Side-chain changes in a minibinder against a Parcubacteria nucleotidyltransferase domain

The site posed a problem of mixed chemistry. Acidic, basic and nonpolar side chains shared one surface, and a partner covering the greasy groups risked stripping water from charged ones without compensating them. The target was a polymerase beta nucleotidyltransferase domain-containing protein from the Parcubacteria group, and the binder was a 63-residue miniprotein with two helices. All structures and outcomes described here were computed, and none was measured.

Target sequence: MIEEQYLTKLKSLIEQKIGKEPVKIFIYGSSLERDNFRDIDLGIEGQLSARQISELREYFEESTFPYQIDIIDFNQVSPDFKKEVLNSKMLWIKN

Starting binder: MSRRELRYLRFIRKPLERYGPPPGFEPPPEEDIDDPEELERRLEELERKLQALYEYAYRKRRQ

Predicted starting complex, target first:
């Protein structure tokens, strides 16, 4: 499960880059469920363009954050995927 | 434009190497695009493909 120090750092990186955007961001997936995870799944709800999402991906890639951040725009996911994630453990990190 | 597209292809390559391609996955062709409107449309297509790849990767990790 993700350690508090990395959670605090992730929240800080998000606030720096898109803190002014009116979007909600949450963590889901194995980083909340397992100790031996390699990726952090990051879901976004709100209106970001493909360009903004691409820039956010680049921002995390250029950071020194030690985990791969897999960003998913929840306005673009399949309904079955959305239901599956909503029925799983989630942690909201930006409102 | 090619630098932005090359960075986007980098994001596709990592999940493909780690989790393998979903059934029927076809990566977008690598090409130079000079038209800004066509570049934006191309970026939207690449983003949709990446979303599908991450859905596949999520389900793979839970198996």
């Amino acid at each position: 499960m993700i350690e508090e120090q990395y959670l605090t750092k992730l929240k800080s990186l998000i606030e720096q880059k898109i803190g002014k955007e009116p979007v909600k961001i949450f963590i889901y997936g194995s980083s909340l469920e397992r100790d031996n995870f390699r990726d952090i799944d990051l879901g976004i709800e709100g209106q970001l363009s493909a360009r903004q999402i691409s820039e956010l991906r680049e921002y995390f890639e250029e950071s020194t954050f030690p985990y791969q951040i897999d960003i998913i725009d929840f306005n673009q996911v399949s309904p079955d995927f959305k239901k599956e994630v909503l029925n799983s453990k989630m942690l909201w990190i930006k409102n | 434009m090619s630098r932005r597209e090359l960075r986007y292809l980098r994001f596709i390559r990592k999940p493909l190497e780690r989790y393998g391609p979903p059934p029927g996955f076809e990566p977008p062709p690598e090409e130079d695009i000079d038209d800004p409107e066509e570049l934006e449309r191309r970026l939207e297509e690449l983003e949709r493909k990446l979303q599908a790849l991450y859905e596949y990767a999520y389900r793979k990790r839970r198996q």

Each variant was built from, and compared with, the incumbent, meaning the best design so far. All changes were to the binder.

1. With R59E and R62A in the second helix, predicted affinity fell. Arg59 had lain against target Phe81 and paired with Glu84, while Arg62 had paired with target Glu33. The variant had no reliable binding pose, plausibly because it gave up these salt bridges and pointed an acid toward another acid.

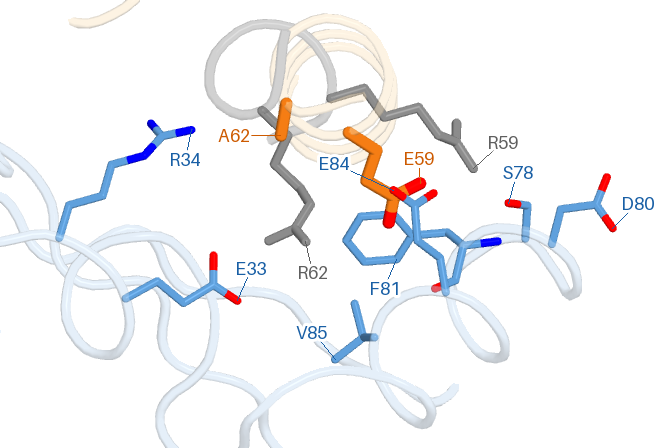
R59E and R62A, overlaid on the earlier pose near target Glu33, Phe81 and Glu84, with old side chains gray, new ones orange and target residues blue. Dashes in these pictures mark polar contacts in a single prediction; a bond that most other predictions lack is treated as absent in the text.

2. The second-helix changes E55L and R59K were predicted to diminish binding. Glu55 had hydrogen-bonded to target Ser78 and rested on Val77 and Phe81. Leucine could not form those bonds, and lysine kept the charge of Arg59 without its broad guanidinium group. No dependable pose emerged to distinguish these explanations.

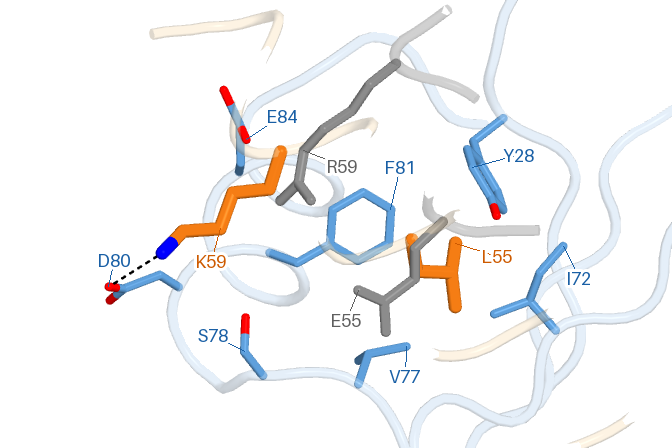
E55L and R59K near target Val77, Ser78, Phe81 and Glu84.

3. Predicted affinity rose sharply with Q51Y and Y54M, midway along the second helix. Tyr51 retained glutamine's hydrogen bond to the target's Asp73 backbone and its contact with Ile72, reached Gln76 and Val77, and hydrogen-bonded to Arg57. Met54 lay against target Arg57 and Ile72, where tyrosine had met Asp70 and Ile72. Broader coverage of this partly nonpolar patch probably helped, although neither change was isolated. The variant became the incumbent.

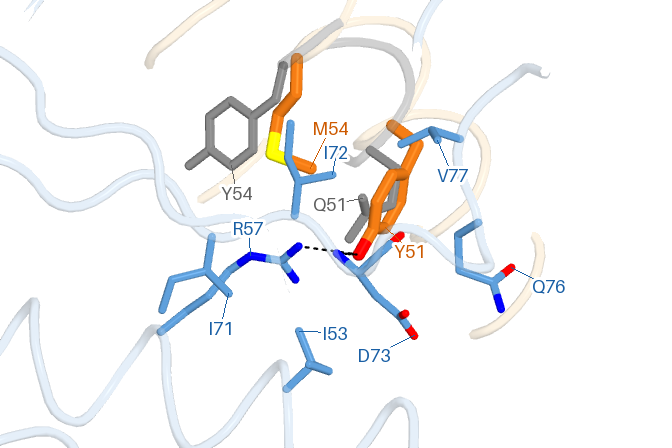
Q51Y and Y54M beside target Arg57, Ile72, Asp73, Gln76 and Val77.

4. Combining E55L with R59E lowered predicted affinity severely. The model could not place this binder with confidence. Glu59 reversed the charge facing target Glu84, and Leu55 could not hydrogen-bond to target Ser78, so either change might have contributed.

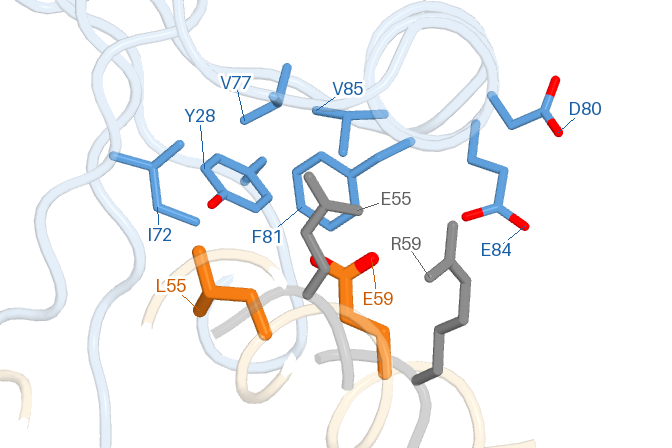
E55L and R59E, overlaid on the earlier pose near target Val77, Phe81 and Glu84.

5. R18A in the first helix and R62E in the second were predicted to weaken binding. Ala18 escaped an unfavorable neighbor, target Arg38, but forfeited the salt bridge to Asp39. Glu62 put negative charge beside target Glu33, presumably turning attraction into repulsion.

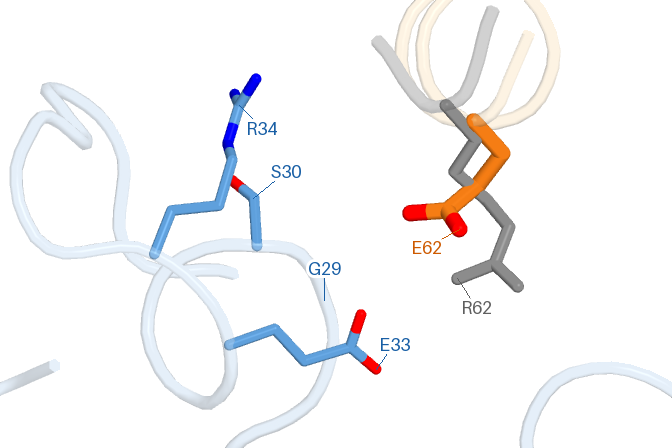
R62E near target Gly29, Ser30, Glu33 and Arg34.

6. L6E and F11W, both in the first helix, were predicted to boost binding. Position 6 had no persistent target contact before or after. Trp11 kept phenylalanine's contacts with target Ser54 and Arg57, extended to Glu58 and hydrogen-bonded to Glu61. A larger ring bearing an NH donor appeared to suit this charged helical face, though Glu6 might have contributed indirectly. Both changes were carried forward.

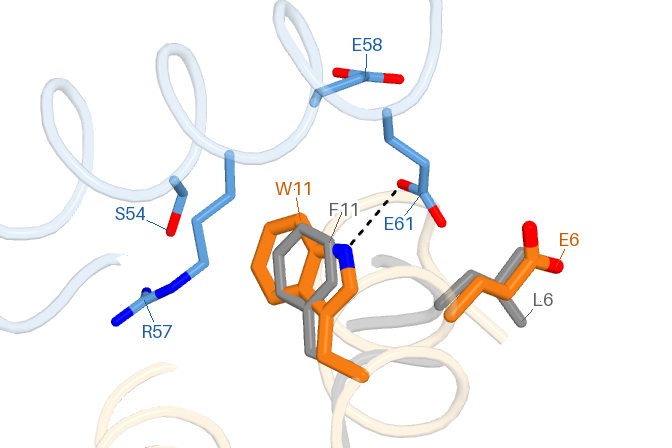
F11W and L6E, shown with target Ser54, Arg57, Glu58 and Glu61.

7. After E47I and R61M in the second helix, predicted affinity fell steeply. Glu47 had only grazed target Ala50 and Gln76, whereas Arg61 had formed salt bridges with target Asp39, Asp41 and Asp70. Leaving that acidic cluster without its countercharge was the likelier reason that no credible pose remained.

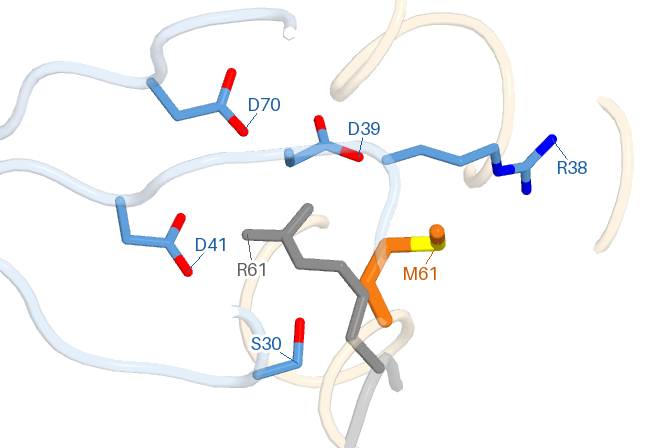
R61M, overlaid on the earlier pose near target Asp39, Asp41 and Asp70.

8. R4P, early in the first helix, together with R62E reduced predicted affinity. Pro4 removed a positive charge near target Arg51 but made no lasting contact. Glu62 again faced target Glu33, losing the salt bridge and a backbone hydrogen bond to Arg34. Its recurrence in weaker variants suggested that an acid was unsuitable there.

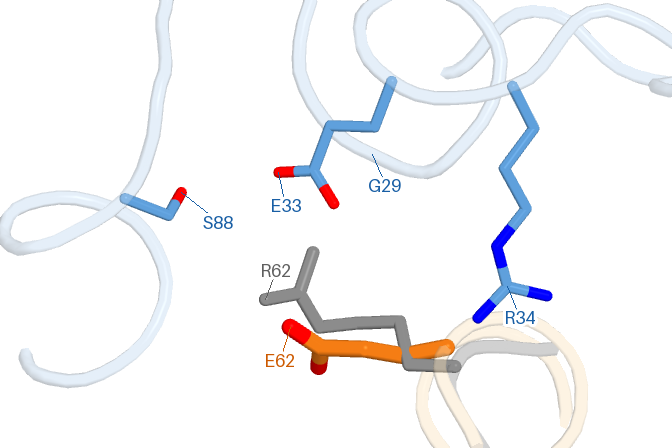
R62E beside target Glu33 and Arg34.

9. Predicted affinity rose when P15I in the first helix accompanied E47D in the second. The contacts did not readily explain this: position 15 stayed clear of the target, and Asp47 merely brushed target Ala50. Replacing proline may have steadied the first helix. This variant replaced the incumbent.

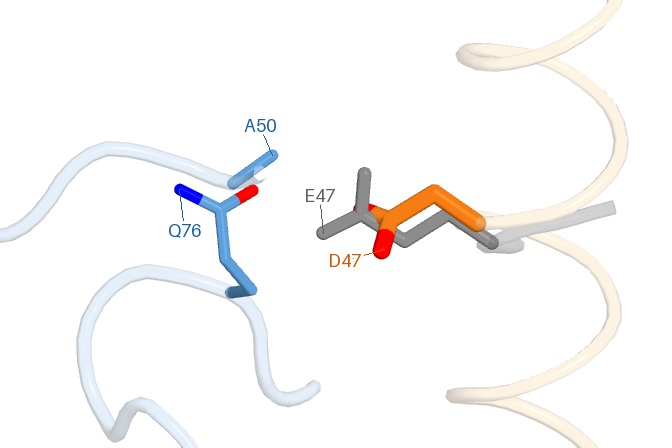
E47D near target Ala50 and Gln76.

10. The pair R4F and E55N was predicted to diminish binding. Phe4 settled against target Arg51 and Ser54, removing a like-charge encounter. Asn55 still touched target Phe81 but lost glutamate's hydrogen bonds to Ser78. A polar amide may have offered too little nonpolar surface in return, though Phe4 could also have been responsible.

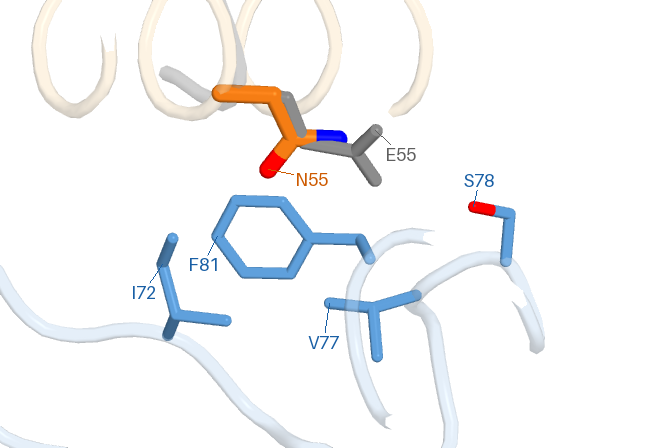
E55N near target Val77, Ser78 and Phe81.

11. With E55V and R62M, predicted affinity rose. Val55 also surrendered the bonds to target Ser78, but presented a compact hydrocarbon to Phe81. Met62 traded the salt bridge with target Glu33 for packing against Gly29 and Ser30 and a backbone hydrogen bond to Arg34. Nonpolar contact evidently could compensate for those polar interactions, and the pair was retained.

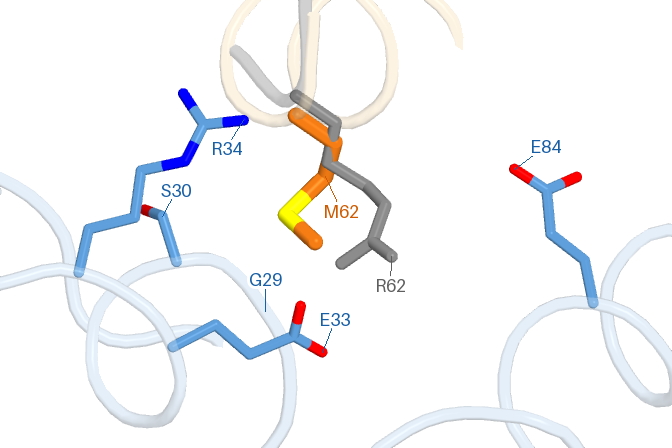
R62M beside target Gly29, Ser30, Glu33 and Arg34.

12. L50I and R61W, in the second helix, caused a large fall in predicted affinity. Leu50 had been in only marginal contact with target Arg57. Tryptophan, like methionine earlier, could not balance the target aspartates around position 61, which probably explained the absence of a well-defined pose.

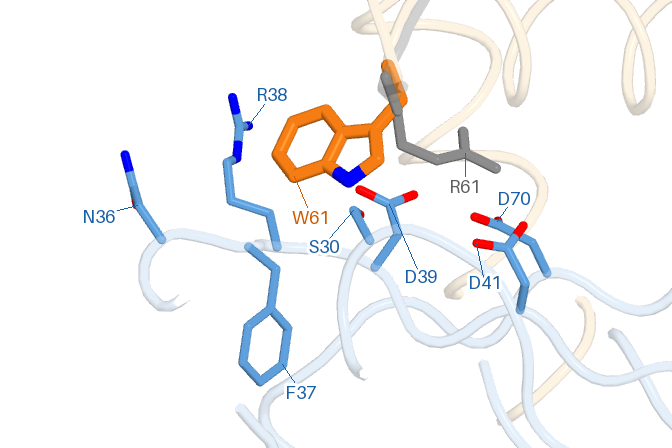
R61W, overlaid on the earlier pose near target Asp39, Asp41 and Asp70.

13. The reversions Y51Q and M62R were predicted to weaken binding. Gln51 hydrogen-bonded to target Gln76 and the Asp73 backbone, but lacked the ring's packing and its bond to Arg57. Arg62 recovered target Glu33 at the expense of methionine's contacts. The result supported the value of packing at these positions without apportioning it.

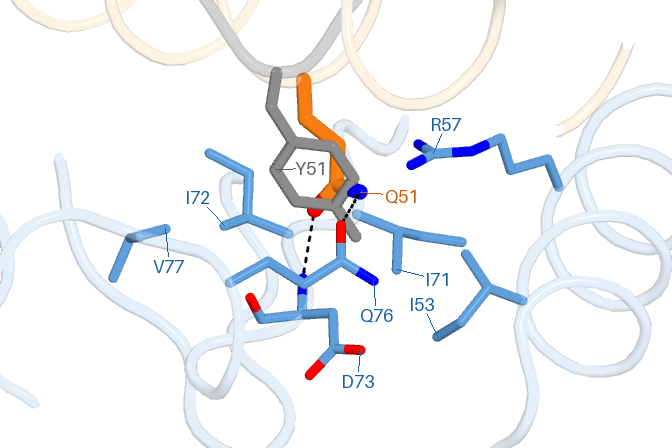
Y51Q near target Arg57, Ile72, Asp73, Gln76 and Val77.

14. Predicted affinity dropped greatly with R4D and R59H. Aspartate might have been expected to complement target Arg51, yet no trustworthy pose was found. Histidine, short and mostly neutral, was probably a poor partner for target Glu84, and Asp4 may have been repelled by nearby target glutamates.

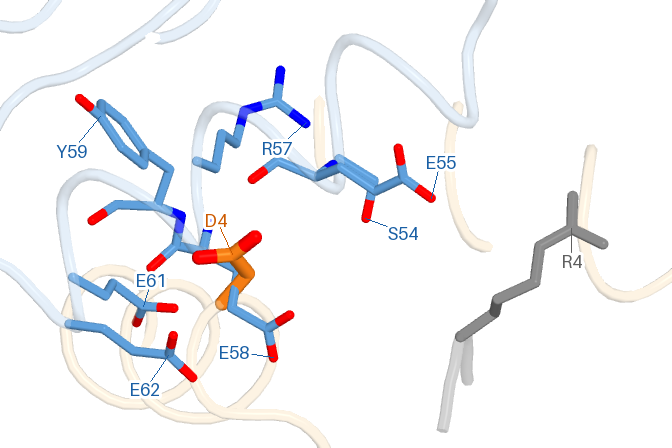
R4D, overlaid on the earlier pose near target Glu55, Glu58 and Glu62.

15. K14E in the first helix and M54Y in the second were predicted to diminish binding markedly. Lys14 had paired with target Glu61, and Met54 had fitted against target Asp70, Ile71 and Ile72. The pose became uncertain. Since the starting design had accommodated Tyr54, charge reversal was a natural suspect, although the ring might now have been crowded by Tyr51.

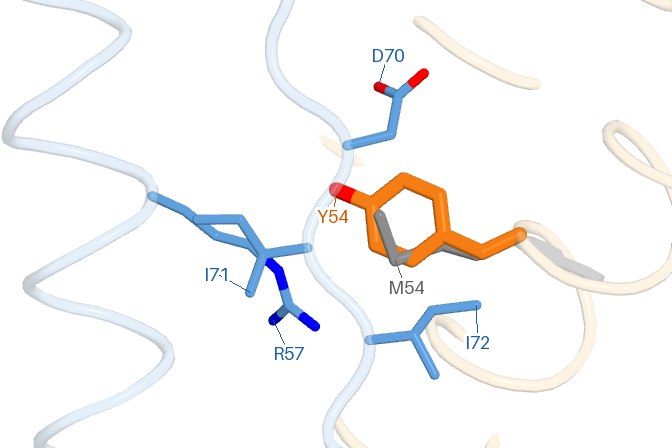
M54Y, overlaid on the earlier pose near target Arg57, Asp70, Ile71 and Ile72.

16. With K14R and L50P, predicted affinity fell heavily. Arginine preserved the charge facing target Glu61, and Leu50 had scarcely met the target. Proline, however, lacks a backbone NH and probably distorted the second helix, which would account for the lack of a reliable pose.

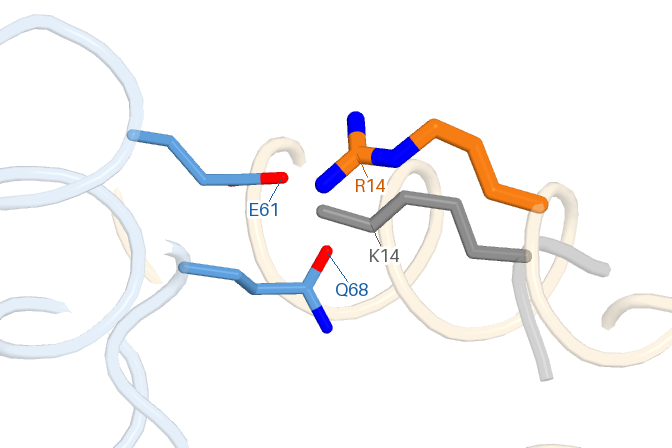
K14R, overlaid on the earlier pose near target Glu61 and Gln68.

17. R4D paired with R59Y was predicted to reduce binding greatly. The binder again could not be confidently placed. Tyrosine could not replace the salt bridge from Arg59 to target Glu84, but the repeated presence of Asp4 left the cause unresolved.

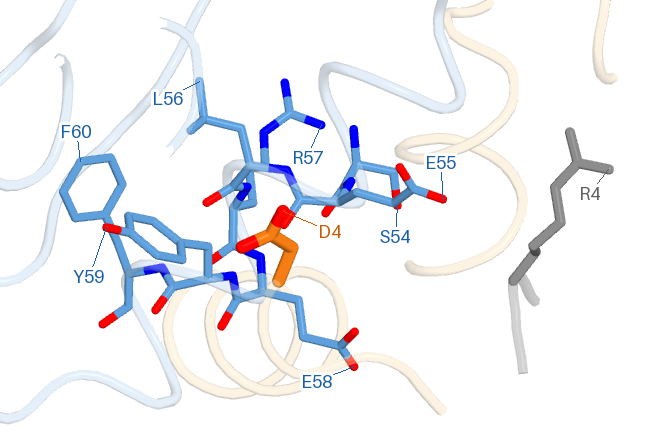
R4D, overlaid on the earlier pose near target Glu55, Arg57 and Glu58.

Variant 11 was the best design overall, carrying L6E, F11W, P15I, E47D, Q51Y, Y54M, E55V and R62M. Its modelled interface was confident, and its predicted affinity was far above that of the start.

Final binder: MSRREERYLRWIRKILERYGPPPGFEPPPEEDIDDPEELERRLEELDRKLYALMVYAYRKRMQ

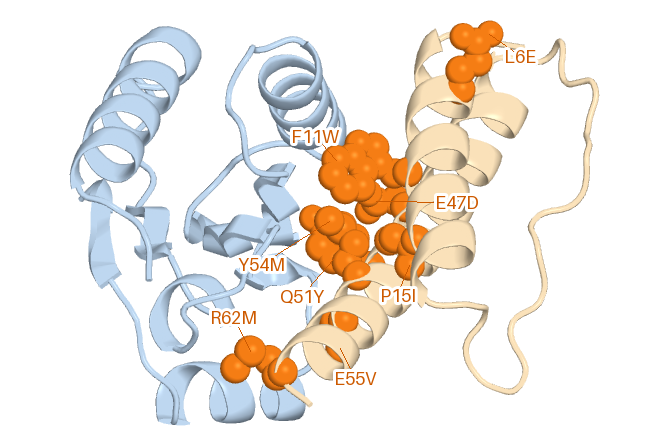
The final complex, with the target pale blue, the binder pale orange and side chains differing from the start as orange spheres.

The predictions favored a second helix that combined close packing with well-placed positive charge. Tyr51 supplied a hydrogen-bonding ring near target Arg57 and Ile72, and Met54 a flexible chain along the Asp70–Ile72 strand. Compact Val55 and aromatic Tyr58 covered target Phe81, while Met62 rested on target Gly29 and Ser30. Arg61 met the target's Asp39, Asp41 and Asp70, and Arg59 met its Glu84. On the first helix, the preferred arrangement was Trp11 against target Arg57 and Glu61, with basic Arg3, Arg10 and Lys14 facing the target's glutamates.

The predictions argued against replacing Arg59, even with lysine, or Arg61 with a neutral residue. They also disfavored acids at binder positions 4, 14 and 62, and proline within the second helix. Because changes always came in pairs, these preferences remained inferences, best supported where different pairings gave the same predicted result.